# Reading a nanobody interface with an Enterococcus toxin

The starting design is a nanobody (VHH) of 119 residues, modelled against a largely helical face of a RelE/StbE family addiction module toxin from Enterococcus.

Target sequence: MLNYRTTKRFDKDVKKLIKQGKPLEKLQTAMDLLINEEELGQEYKLHPLEPKNQIPKRWDMHIGGQSSDWVVIFYYEFEKNTIIFERTGSHSELFK

Starting design: EVQLVESGGGLVQPGRSLTLSCAASGFSFGYRYSGWYRQAPGKQRELVAAIFFEITVYADSVKGRFTISRDNAKNSIYLQMNSLRPEDTALYYCARLNEDSSGDPYEVWGQGTQVTVSS

A model of the two together, with the target as the first chain:
């Protein structure tokens, strides 16, 4: 089990999603899998975020299924055995 | 078997305070989405406050007066209700978002605790 933190930006993103009535169960499930280091299904399409040379390296995980653009952006602090959740929301909104 | 048990409701005068408690058994609150809901007679159940990781969210009608908190050592969530008003009168429920072994979401609900604000 990893230690976990959220950024202030992530917290604002989640508050927005809650006010929009988004079904947070999908977000909770995805974060659980990452924090507990469980196997991810192919539906999550976990991949490095572009540009891949960012420091720290960022990861993009799709959590709304094939027809959804809902993603979670996160990175690791390996020295502290910690995952940091940075952003969540629609891909188009996050990458404007 | 998972259970949620609310306590701390009662009859209070306007302007007074109450603290509601919700204890979990069969699971840990941890960082998972949980919160307080209320239902007044003749109205639909509404979210009052929620907590998810370190994030708290409040209904506009209670913002600044109510505070949700979580104590993982006691496996409990709380609702501190200050400056109570007659319109806060309702049956208050705690709820937690769980998932079954197939990953399908379901909610666990407590039985409710009555809060009545009357002069």
């Amino acid at each position: 089990m990893l230690n976990y933190r959220t950024t202030k930006r992530f917290d604002k993103d989640v508050k927005k999603l809650i006010k929009q009535g988004k079904p947070l169960e999908k977000l909770q499930t995805a974060m659980d899998l990452l924090i507990n280091e469980e196997e991810l299904g192919q539906e999550y399409k976990l991949h490095p975020l572009e540009p891949k040379n960012q420091i720290p390296k960022r990861w993009d995980m799709h959590i709304g299924g094939q027809s959804s653009d809902w993603v979670v952006i996160f990175y690791y602090e390996f020295e502290k055995n910690t995952i940091i959740f940075e952003r969540t929301g629609s891909h188009s909104e996050l990458f404007k | 078997e998972v259970q949620l048990v609310e306590s701390g409701g009662g009859l209070v005068q306007p302007g007074r305070s109450l603290t509601l408690s919700c204890a979990a058994s069969g699971f840990s609150f941890g960082y998972r989405y949980s919160g307080w809901y209320r239902q007044a007679p003749g109205k639909q159940r509404e979210l009052v406050a929620a907590i998810f990781f370190e994030i708290t969210v409040y209904a506009d009608s209670v913002k600044g007066r109510f505070t949700i908190s979580r104590d993982n050592a006691k496996n409990s969530i709380y609702l501190q209700m200050n400056s109570l008003r007659p319109e806060d009168t309702a049956l208050y429920y705690c709820a937690r978002l769980n998932e079954d072994s197939s990953g399908d979401p379901y909610e666990v609900w407590g039985q409710g605790t009555q809060v009545t604000v009357s002069s």

All structures here, and all verdicts on whether a change strengthens, weakens or preserves binding, are computed rather than measured. Numbering runs sequentially along each chain, without an antibody scheme.

In the binder's CDR1, Tyr31 and Arg32 meet target Asp32, while Tyr33 lies against target Leu24. CDR2 lays Phe52, Phe53, Ile55 and Val57 over a hydrophobic stretch that includes target Val14, Ile18, Leu27, Met31 and Ile35. From CDR3, Leu97, Glu99 and Pro105 reach the area around target Glu25, Gln28 and Thr29.

Each design is built from the best so far, called the baseline, and compared with it. Changes carry forward only when the design ranks higher.

## 1. Y31M and V57Q

For the Y31M and V57Q variant, binding to the target probably deteriorates sharply. In the baseline, binder Tyr31 rests against target Tyr4, Asp32 and Ile35 and hydrogen-bonds to that aspartate, while binder Val57 touches target Ile18.

Methionine has neither ring nor hydroxyl, and glutamine brings a polar amide to a hydrophobic contact. Either could be costly, but the variant has no reliable pose to inspect. Both changes are dropped.

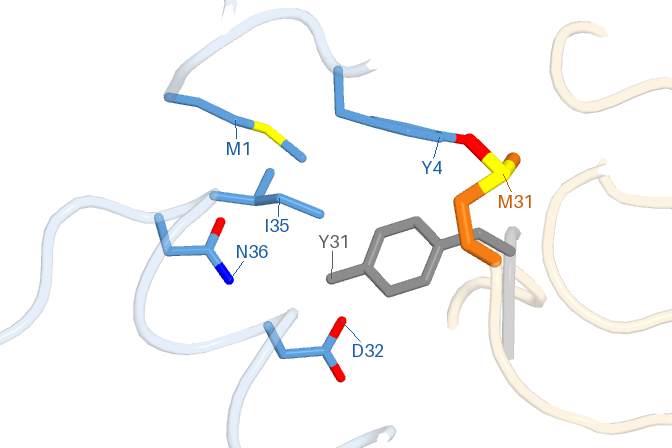
Y31M near target Tyr4, Asp32 and Ile35, with the old side chain gray, the new one orange and target residues blue. Dashes in these pictures mark polar contacts in a single prediction; a bond that most other predictions lack is treated as absent in the text.

## 2. T56D and E99Y

The T56D and E99Y variant's engagement with the target likely fades a great deal. Binder Thr56 only grazes target Lys15, and binder Glu99 touches and hydrogen-bonds to target Thr29. The changes add a negative charge to CDR2 and a bulky ring to CDR3. The variant cannot be placed with confidence, and the two effects cannot be separated. The baseline stands.

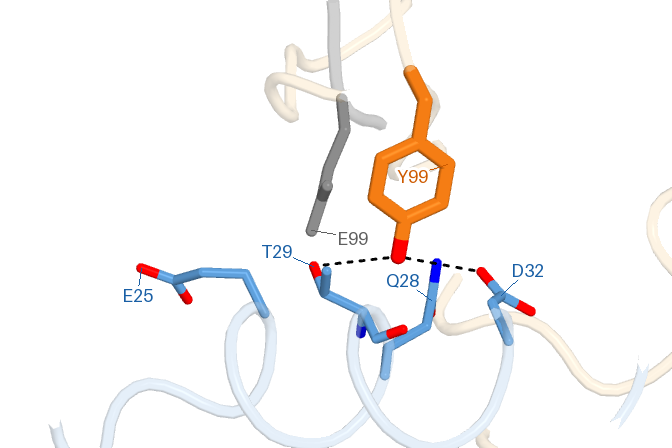
E99Y with target Glu25, Gln28, Thr29 and Asp32.

## 3. Y31F and R32H

With Y31F and R32H, the binder is expected to bind about as tightly. Binder Phe31 loses the hydrogen bond to target Asp32, but keeps the tyrosine's packing and adds target Met31. Binder His32 replaces the arginine's salt bridge to target Asp32 with hydrogen bonds to that residue and target Gln28. Binder Phe53 also reaches target Thr6.

Keeping a ring at one position and a polar partner at the other may explain the tie. Neither change is carried forward.

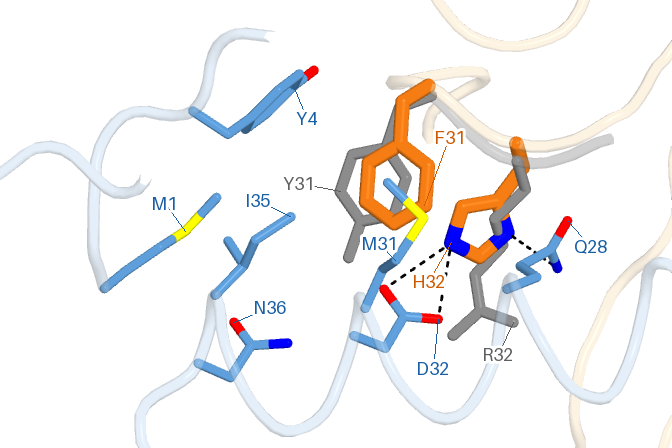
Y31F and R32H among target Tyr4, Gln28, Met31, Asp32 and Ile35.

## 4. L97T

In a word, the prediction for L97T is worse. Binder Leu97 lies against target Glu25 and makes a backbone hydrogen bond with target Gln28. Threonine is shorter, more polar and branched close to the main chain, so it may cover the glutamate's nonpolar stem less well. No dependable pose is available to check this, and leucine stays.

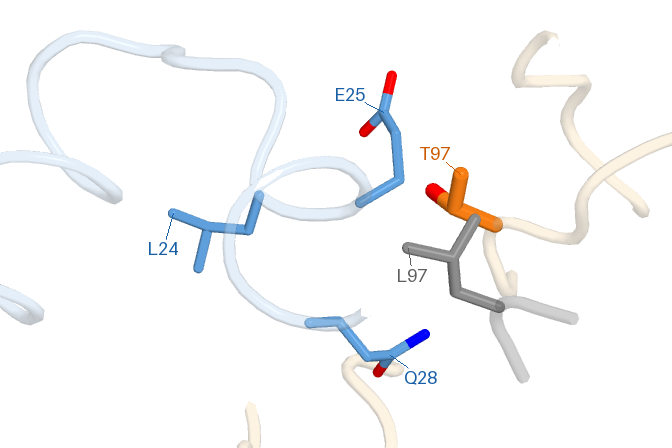
L97T beside target Leu24, Glu25 and Gln28.

## 5. E99R

The E99R variant is predicted to bind the target better. Binder Glu99 contacts target Thr29, whereas Arg99 lies against target Asp32 and forms salt bridges with it and target Glu38. Binder Phe53 also gains contact with target Thr6, and binder Leu97 with target Gln28.

This part of the target is acidic, so a long, positive side chain plausibly suits it better than a negative one. E99R enters the baseline.

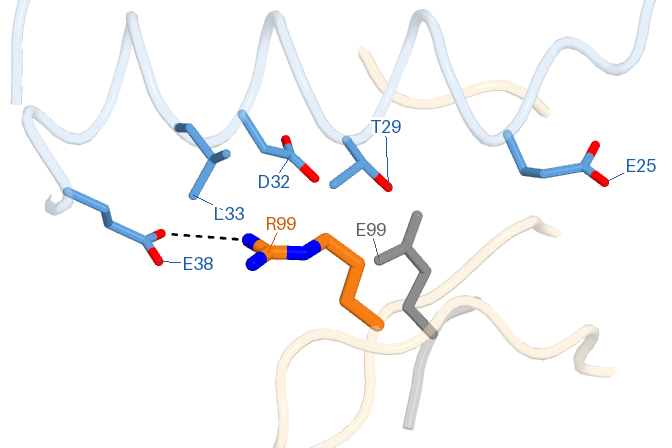
E99R with target Thr29, Asp32 and Glu38.

## 6. Y31G

As far as predicted binding goes, Y31G is highly detrimental. Binder Tyr31 still contacts target Tyr4, Asp32 and Ile35, with its hydrogen bond to the aspartate. Glycine removes the whole side chain and loosens the backbone, and no convincing pose emerges. As CDR1 sits in this baseline, it appears to rely on the ring. The change is rejected.

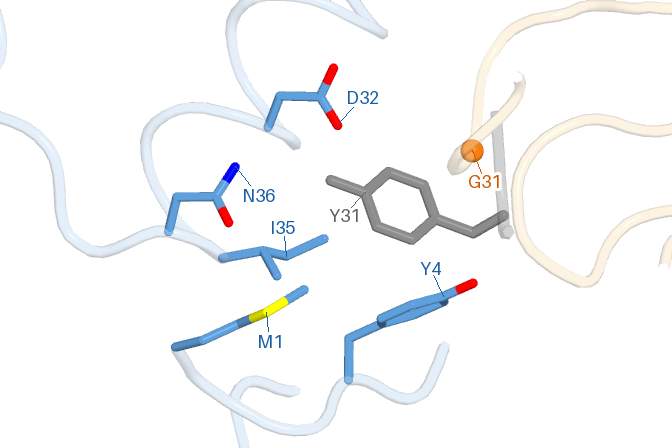
Y31G near target Tyr4, Asp32 and Ile35.

## 7. P105L

For the P105L variant, binding to the target probably deteriorates. Binder Leu105 touches target Glu25 just as the proline does, but binder Arg99 loses its packing against target Asp32. Proline restricts the backbone, so it may help hold CDR3 in a shape that serves other residues in the loop. The baseline keeps it.

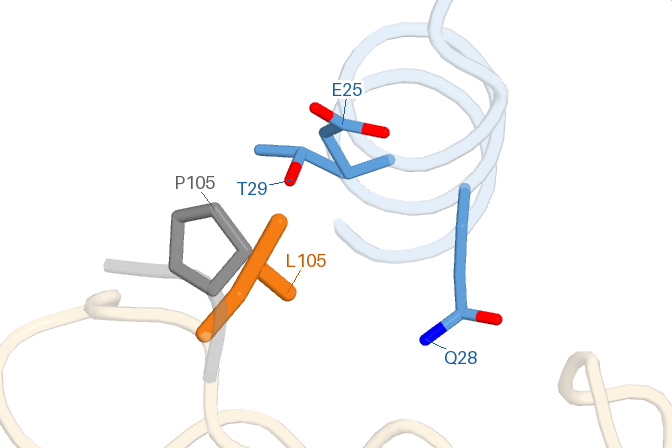
P105L beside target Glu25, Gln28 and Thr29.

## 8. L97N

The L97N variant's engagement with the target likely fades severely. Binder Leu97 now rests against both target Glu25 and Gln28, while the asparagine variant has no trustworthy placement. Threonine and asparagine are both smaller and more polar than leucine, which suggests that this position needs nonpolar bulk even though its partners are polar. Leucine is retained.

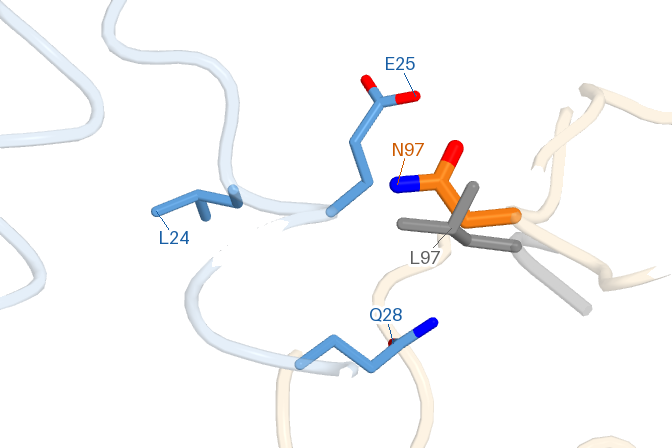
L97N with target Leu24, Glu25 and Gln28.

## 9. Y33N and G103Y

With Y33N and G103Y, the binder is expected to bind far less tightly. Binder Tyr33 covers target Leu24 and has a backbone hydrogen bond with target Gln28, and binder Gly103 just brushes target Thr29. Asparagine gives up aromatic surface, while tyrosine in place of glycine could crowd CDR3. The pose is uncertain and neither change is isolated, so the cause stays open. Both are discarded.

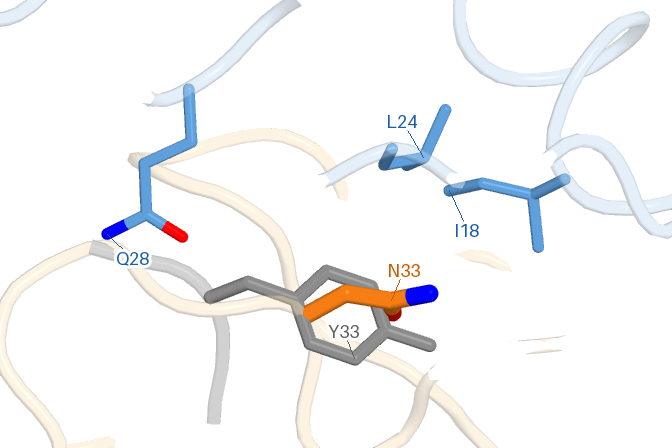
Y33N near target Ile18, Leu24 and Gln28.

## 10. F29P

Summed up in a word, the computed verdict on F29P is better. Neither phenylalanine nor proline at binder position 29 makes lasting contact with the target, yet the interface shifts. Binder Tyr33 gains target Ile18, and binder Glu54 now touches and hydrogen-bonds to target Tyr4. Meanwhile, binder Tyr31 lets go of target Tyr4, Asp32 and Ile35.

Proline probably acts indirectly, reshaping CDR1 and adjusting how the nanobody sits. F29P joins E99R in the baseline.

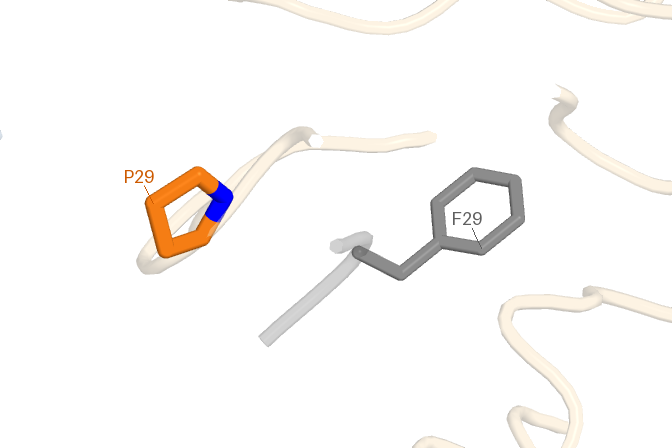
F29P, with the old binder laid onto the new pose and no target residue near enough to draw.

## 11. Y31G and T56I

The Y31G and T56I variant binds the target better, probably. Binder Tyr31 has no stable contact in this baseline, and Gly31 only skims target Gln28. Binder Ile56, like the threonine, hardly reaches target Lys15. The gains lie elsewhere: binder Arg32 adds a backbone hydrogen bond with target Gln28, and Leu47 in the binder's framework meets target Ile18.

Compare design 6, where Y31G removes an engaged ring. After F29P the ring is idle, which may be why it can go. Neither change can take the credit alone, and both are kept.

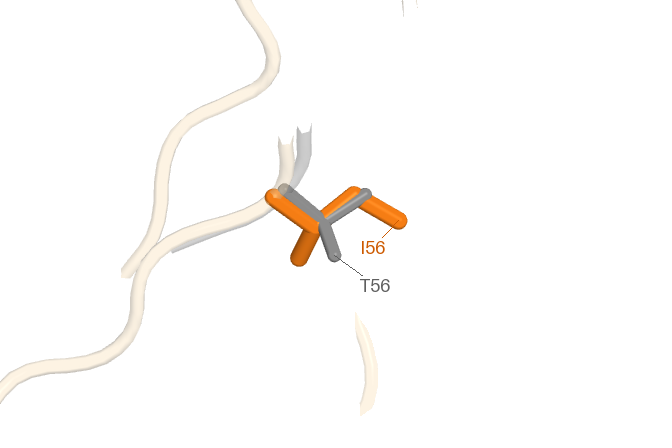
T56I, with no target residue close enough to show.

## 12. F52Y

For modelled binding to the target, F52Y is strongly detrimental. Binder Phe52 nestles among target Val14, Leu24, Leu27, Gln28 and Met31. Tyrosine keeps those neighbors and adds hydrogen bonds to the backbone of target Leu24 and Gln28.

The contacts alone do not explain the loss. Burying a hydroxyl in a mostly hydrophobic site means stripping away its water, and the new bonds may not repay that cost. Phenylalanine stays.

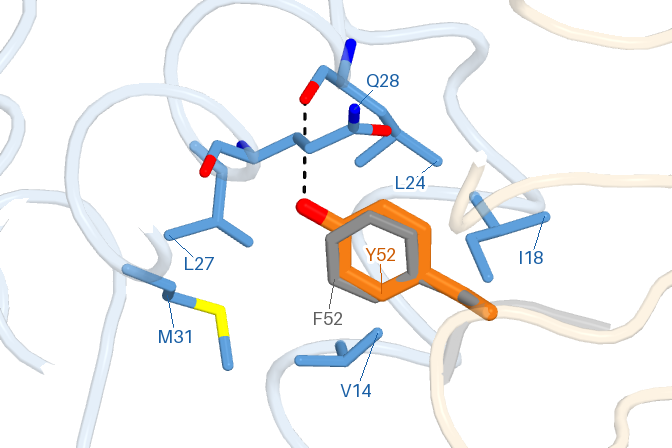
F52Y among target Val14, Leu24, Leu27, Gln28 and Met31.

## 13. I55T and R99M

For the I55T and R99M variant, predicted binding deteriorates steeply. Binder Ile55 lies against target Phe10, Asp11, Val14 and Lys15. Threonine gains a hydrogen bond to target Asp11 but loses target Phe10. At binder position 99, methionine gives up the salt bridge with target Asp32 and merely grazes target Gln28.

Reduced hydrophobic contact, the missing charge or both could be responsible. The baseline is unchanged.

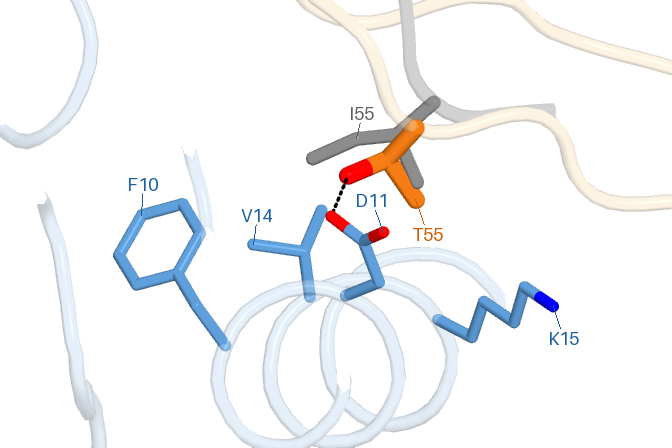
I55T with target Phe10, Asp11, Val14 and Lys15.

## 14. E107Y

The E107Y variant's engagement with the target likely intensifies. Binder Glu107 holds a negative charge close to target Glu25. Tyrosine instead lies against that glutamate and hydrogen-bonds to the backbone of target Leu24.

The benefit plausibly comes from relieving repulsion while adding contact. As in design 5, an acid in CDR3 gives way to a residue that can pair with this acidic surface. E107Y is carried forward.

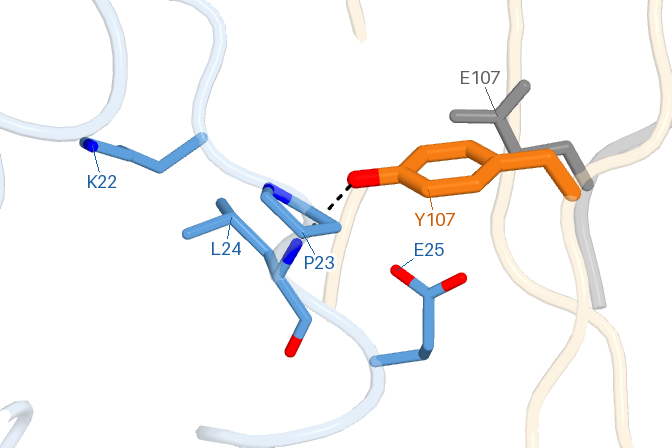
E107Y near target Lys22, Pro23, Leu24 and Glu25.

## 15. G30H

With G30H, the binder is expected to bind much less tightly. Binder Gly30 makes a backbone hydrogen bond with target Gln28, whereas histidine loses the bond and scarcely touches that residue. Glycine can adopt backbone angles that strain other amino acids, and CDR1 may need this freedom to approach the target. Glycine remains.

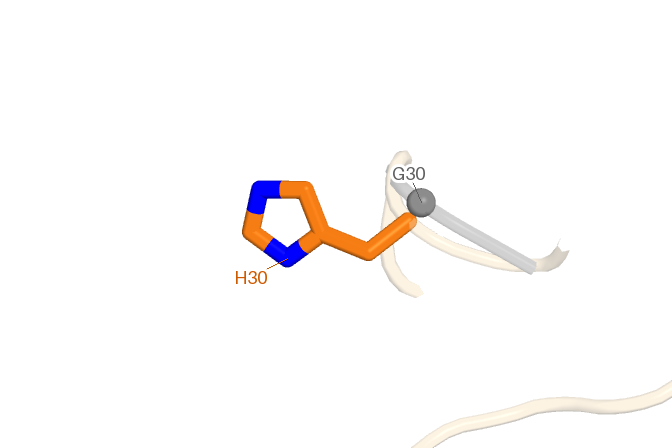
G30H, with no target residue within drawing distance.

## 16. Y33I

Put briefly, the prediction for Y33I is much worse. Binder Tyr33 spans target Ile18 and Leu24, while isoleucine touches target Leu24 and Gln28. Binder Leu47 also loses target Ile18 and Lys19, and binder Leu97 loses target Gln28.

New contacts appear: binder Arg32 and Arg99 hydrogen-bond to target Tyr4 and Thr29 respectively, and binder Phe53 meets target Gln28. These apparently fail to offset the reduced coverage around target Ile18, which may depend on the ring's reach. Tyrosine is kept.

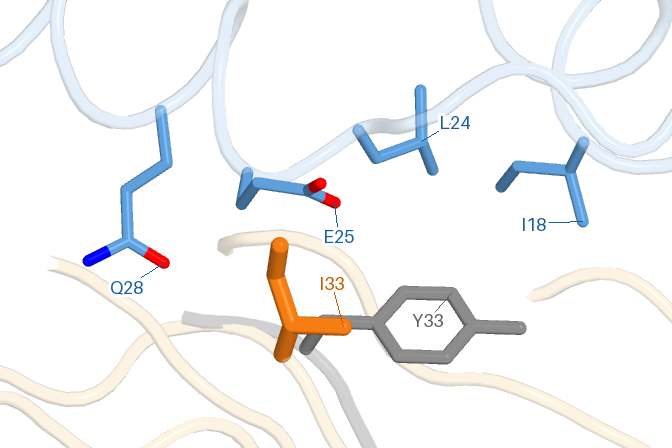
Y33I with target Ile18, Leu24, Glu25 and Gln28.

## 17. E54R

The E54R variant is predicted to bind the target worse. Glutamate and arginine at binder position 54 both touch and hydrogen-bond to target Tyr4, so the contacts offer no explanation. The reversed charge or the cost of ordering a longer side chain might contribute. The baseline retains glutamate.

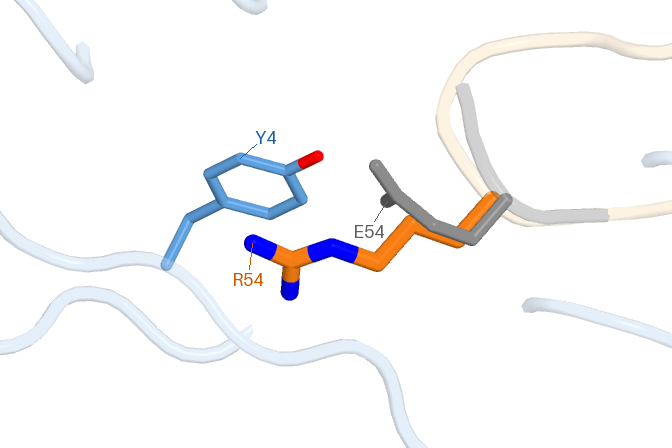
E54R beside target Tyr4.

## 18. F52Y

As far as computed binding goes, F52Y is strongly detrimental on the baseline that now carries E107Y. Binder Tyr52 keeps the phenylalanine's packing partners and hydrogen-bonds to the backbone of target Gln28, while binder Glu54 loses its hydrogen bond to target Tyr4. The same outcome on two baselines supports the inference that a hydroxyl fits this site poorly. The change is dropped.

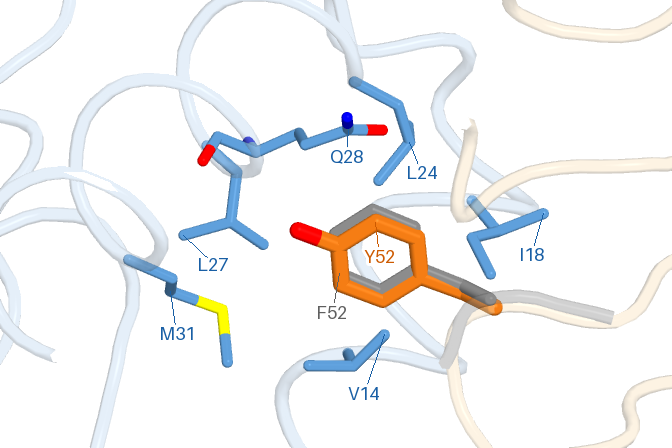
F52Y surrounded by target Val14, Ile18, Leu24, Leu27, Gln28 and Met31.

## The best design and what the target wants

The best is design 14, which carries F29P, Y31G, T56I, E99R and E107Y. It is predicted to bind far better than the start, and its interface is modelled with confidence.

Final sequence: EVQLVESGGGLVQPGRSLTLSCAASGFSPGGRYSGWYRQAPGKQRELVAAIFFEIIVYADSVKGRFTISRDNAKNSIYLQMNSLRPEDTALYYCARLNRDSSGDPYYVWGQGTQVTVSS

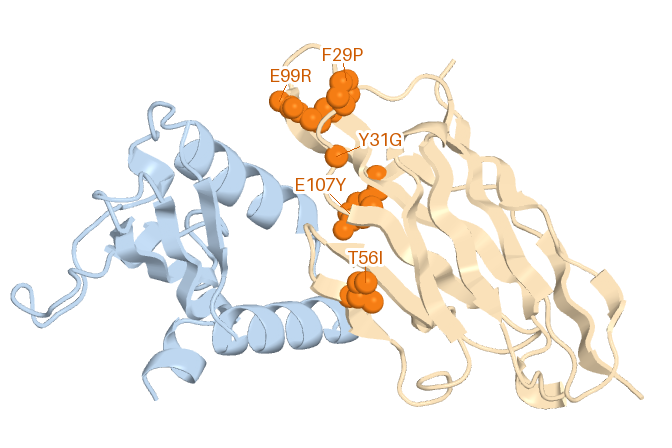
The whole final complex, with the target pale blue, the binder pale orange and side chains that differ from the start as orange spheres.

The predictions favor a hydrophobic center, with binder Phe52 among target Val14, Leu24, Leu27 and Met31, and the ring of binder Tyr33 across target Ile18 and Leu24. Around them, binder Phe53 covers target Tyr4, Met31 and Ile35, binder Ile55 reaches target Phe10 and Val14, and binder Leu47 and Val57 meet target Ile18. No design tests these surrounding positions singly.

Along the target's acidic stretch, the predictions favor a positive binder Arg99 near target Asp32, which also pairs with binder Arg32. Against target Glu25 they favor uncharged bulk, supplied by binder Leu97, Pro105 and Tyr107. Elsewhere, binder Glu54 hydrogen-bonds to target Tyr4 and binder Asp60 pairs with target Lys19, so charge is best matched locally. Loop shape appears to matter too, favoring proline at binder positions 29 and 105 and glycine at 30.

In the binder, the predictions argue against a hydroxyl on the ring at 52, losing the ring at 33, small polar residues at 97, arginine at 54 and acids at 99 or 107. They tolerate removing the ring at 31 only in a design where it has already left the interface, so a change is best judged against the pose in which it is made.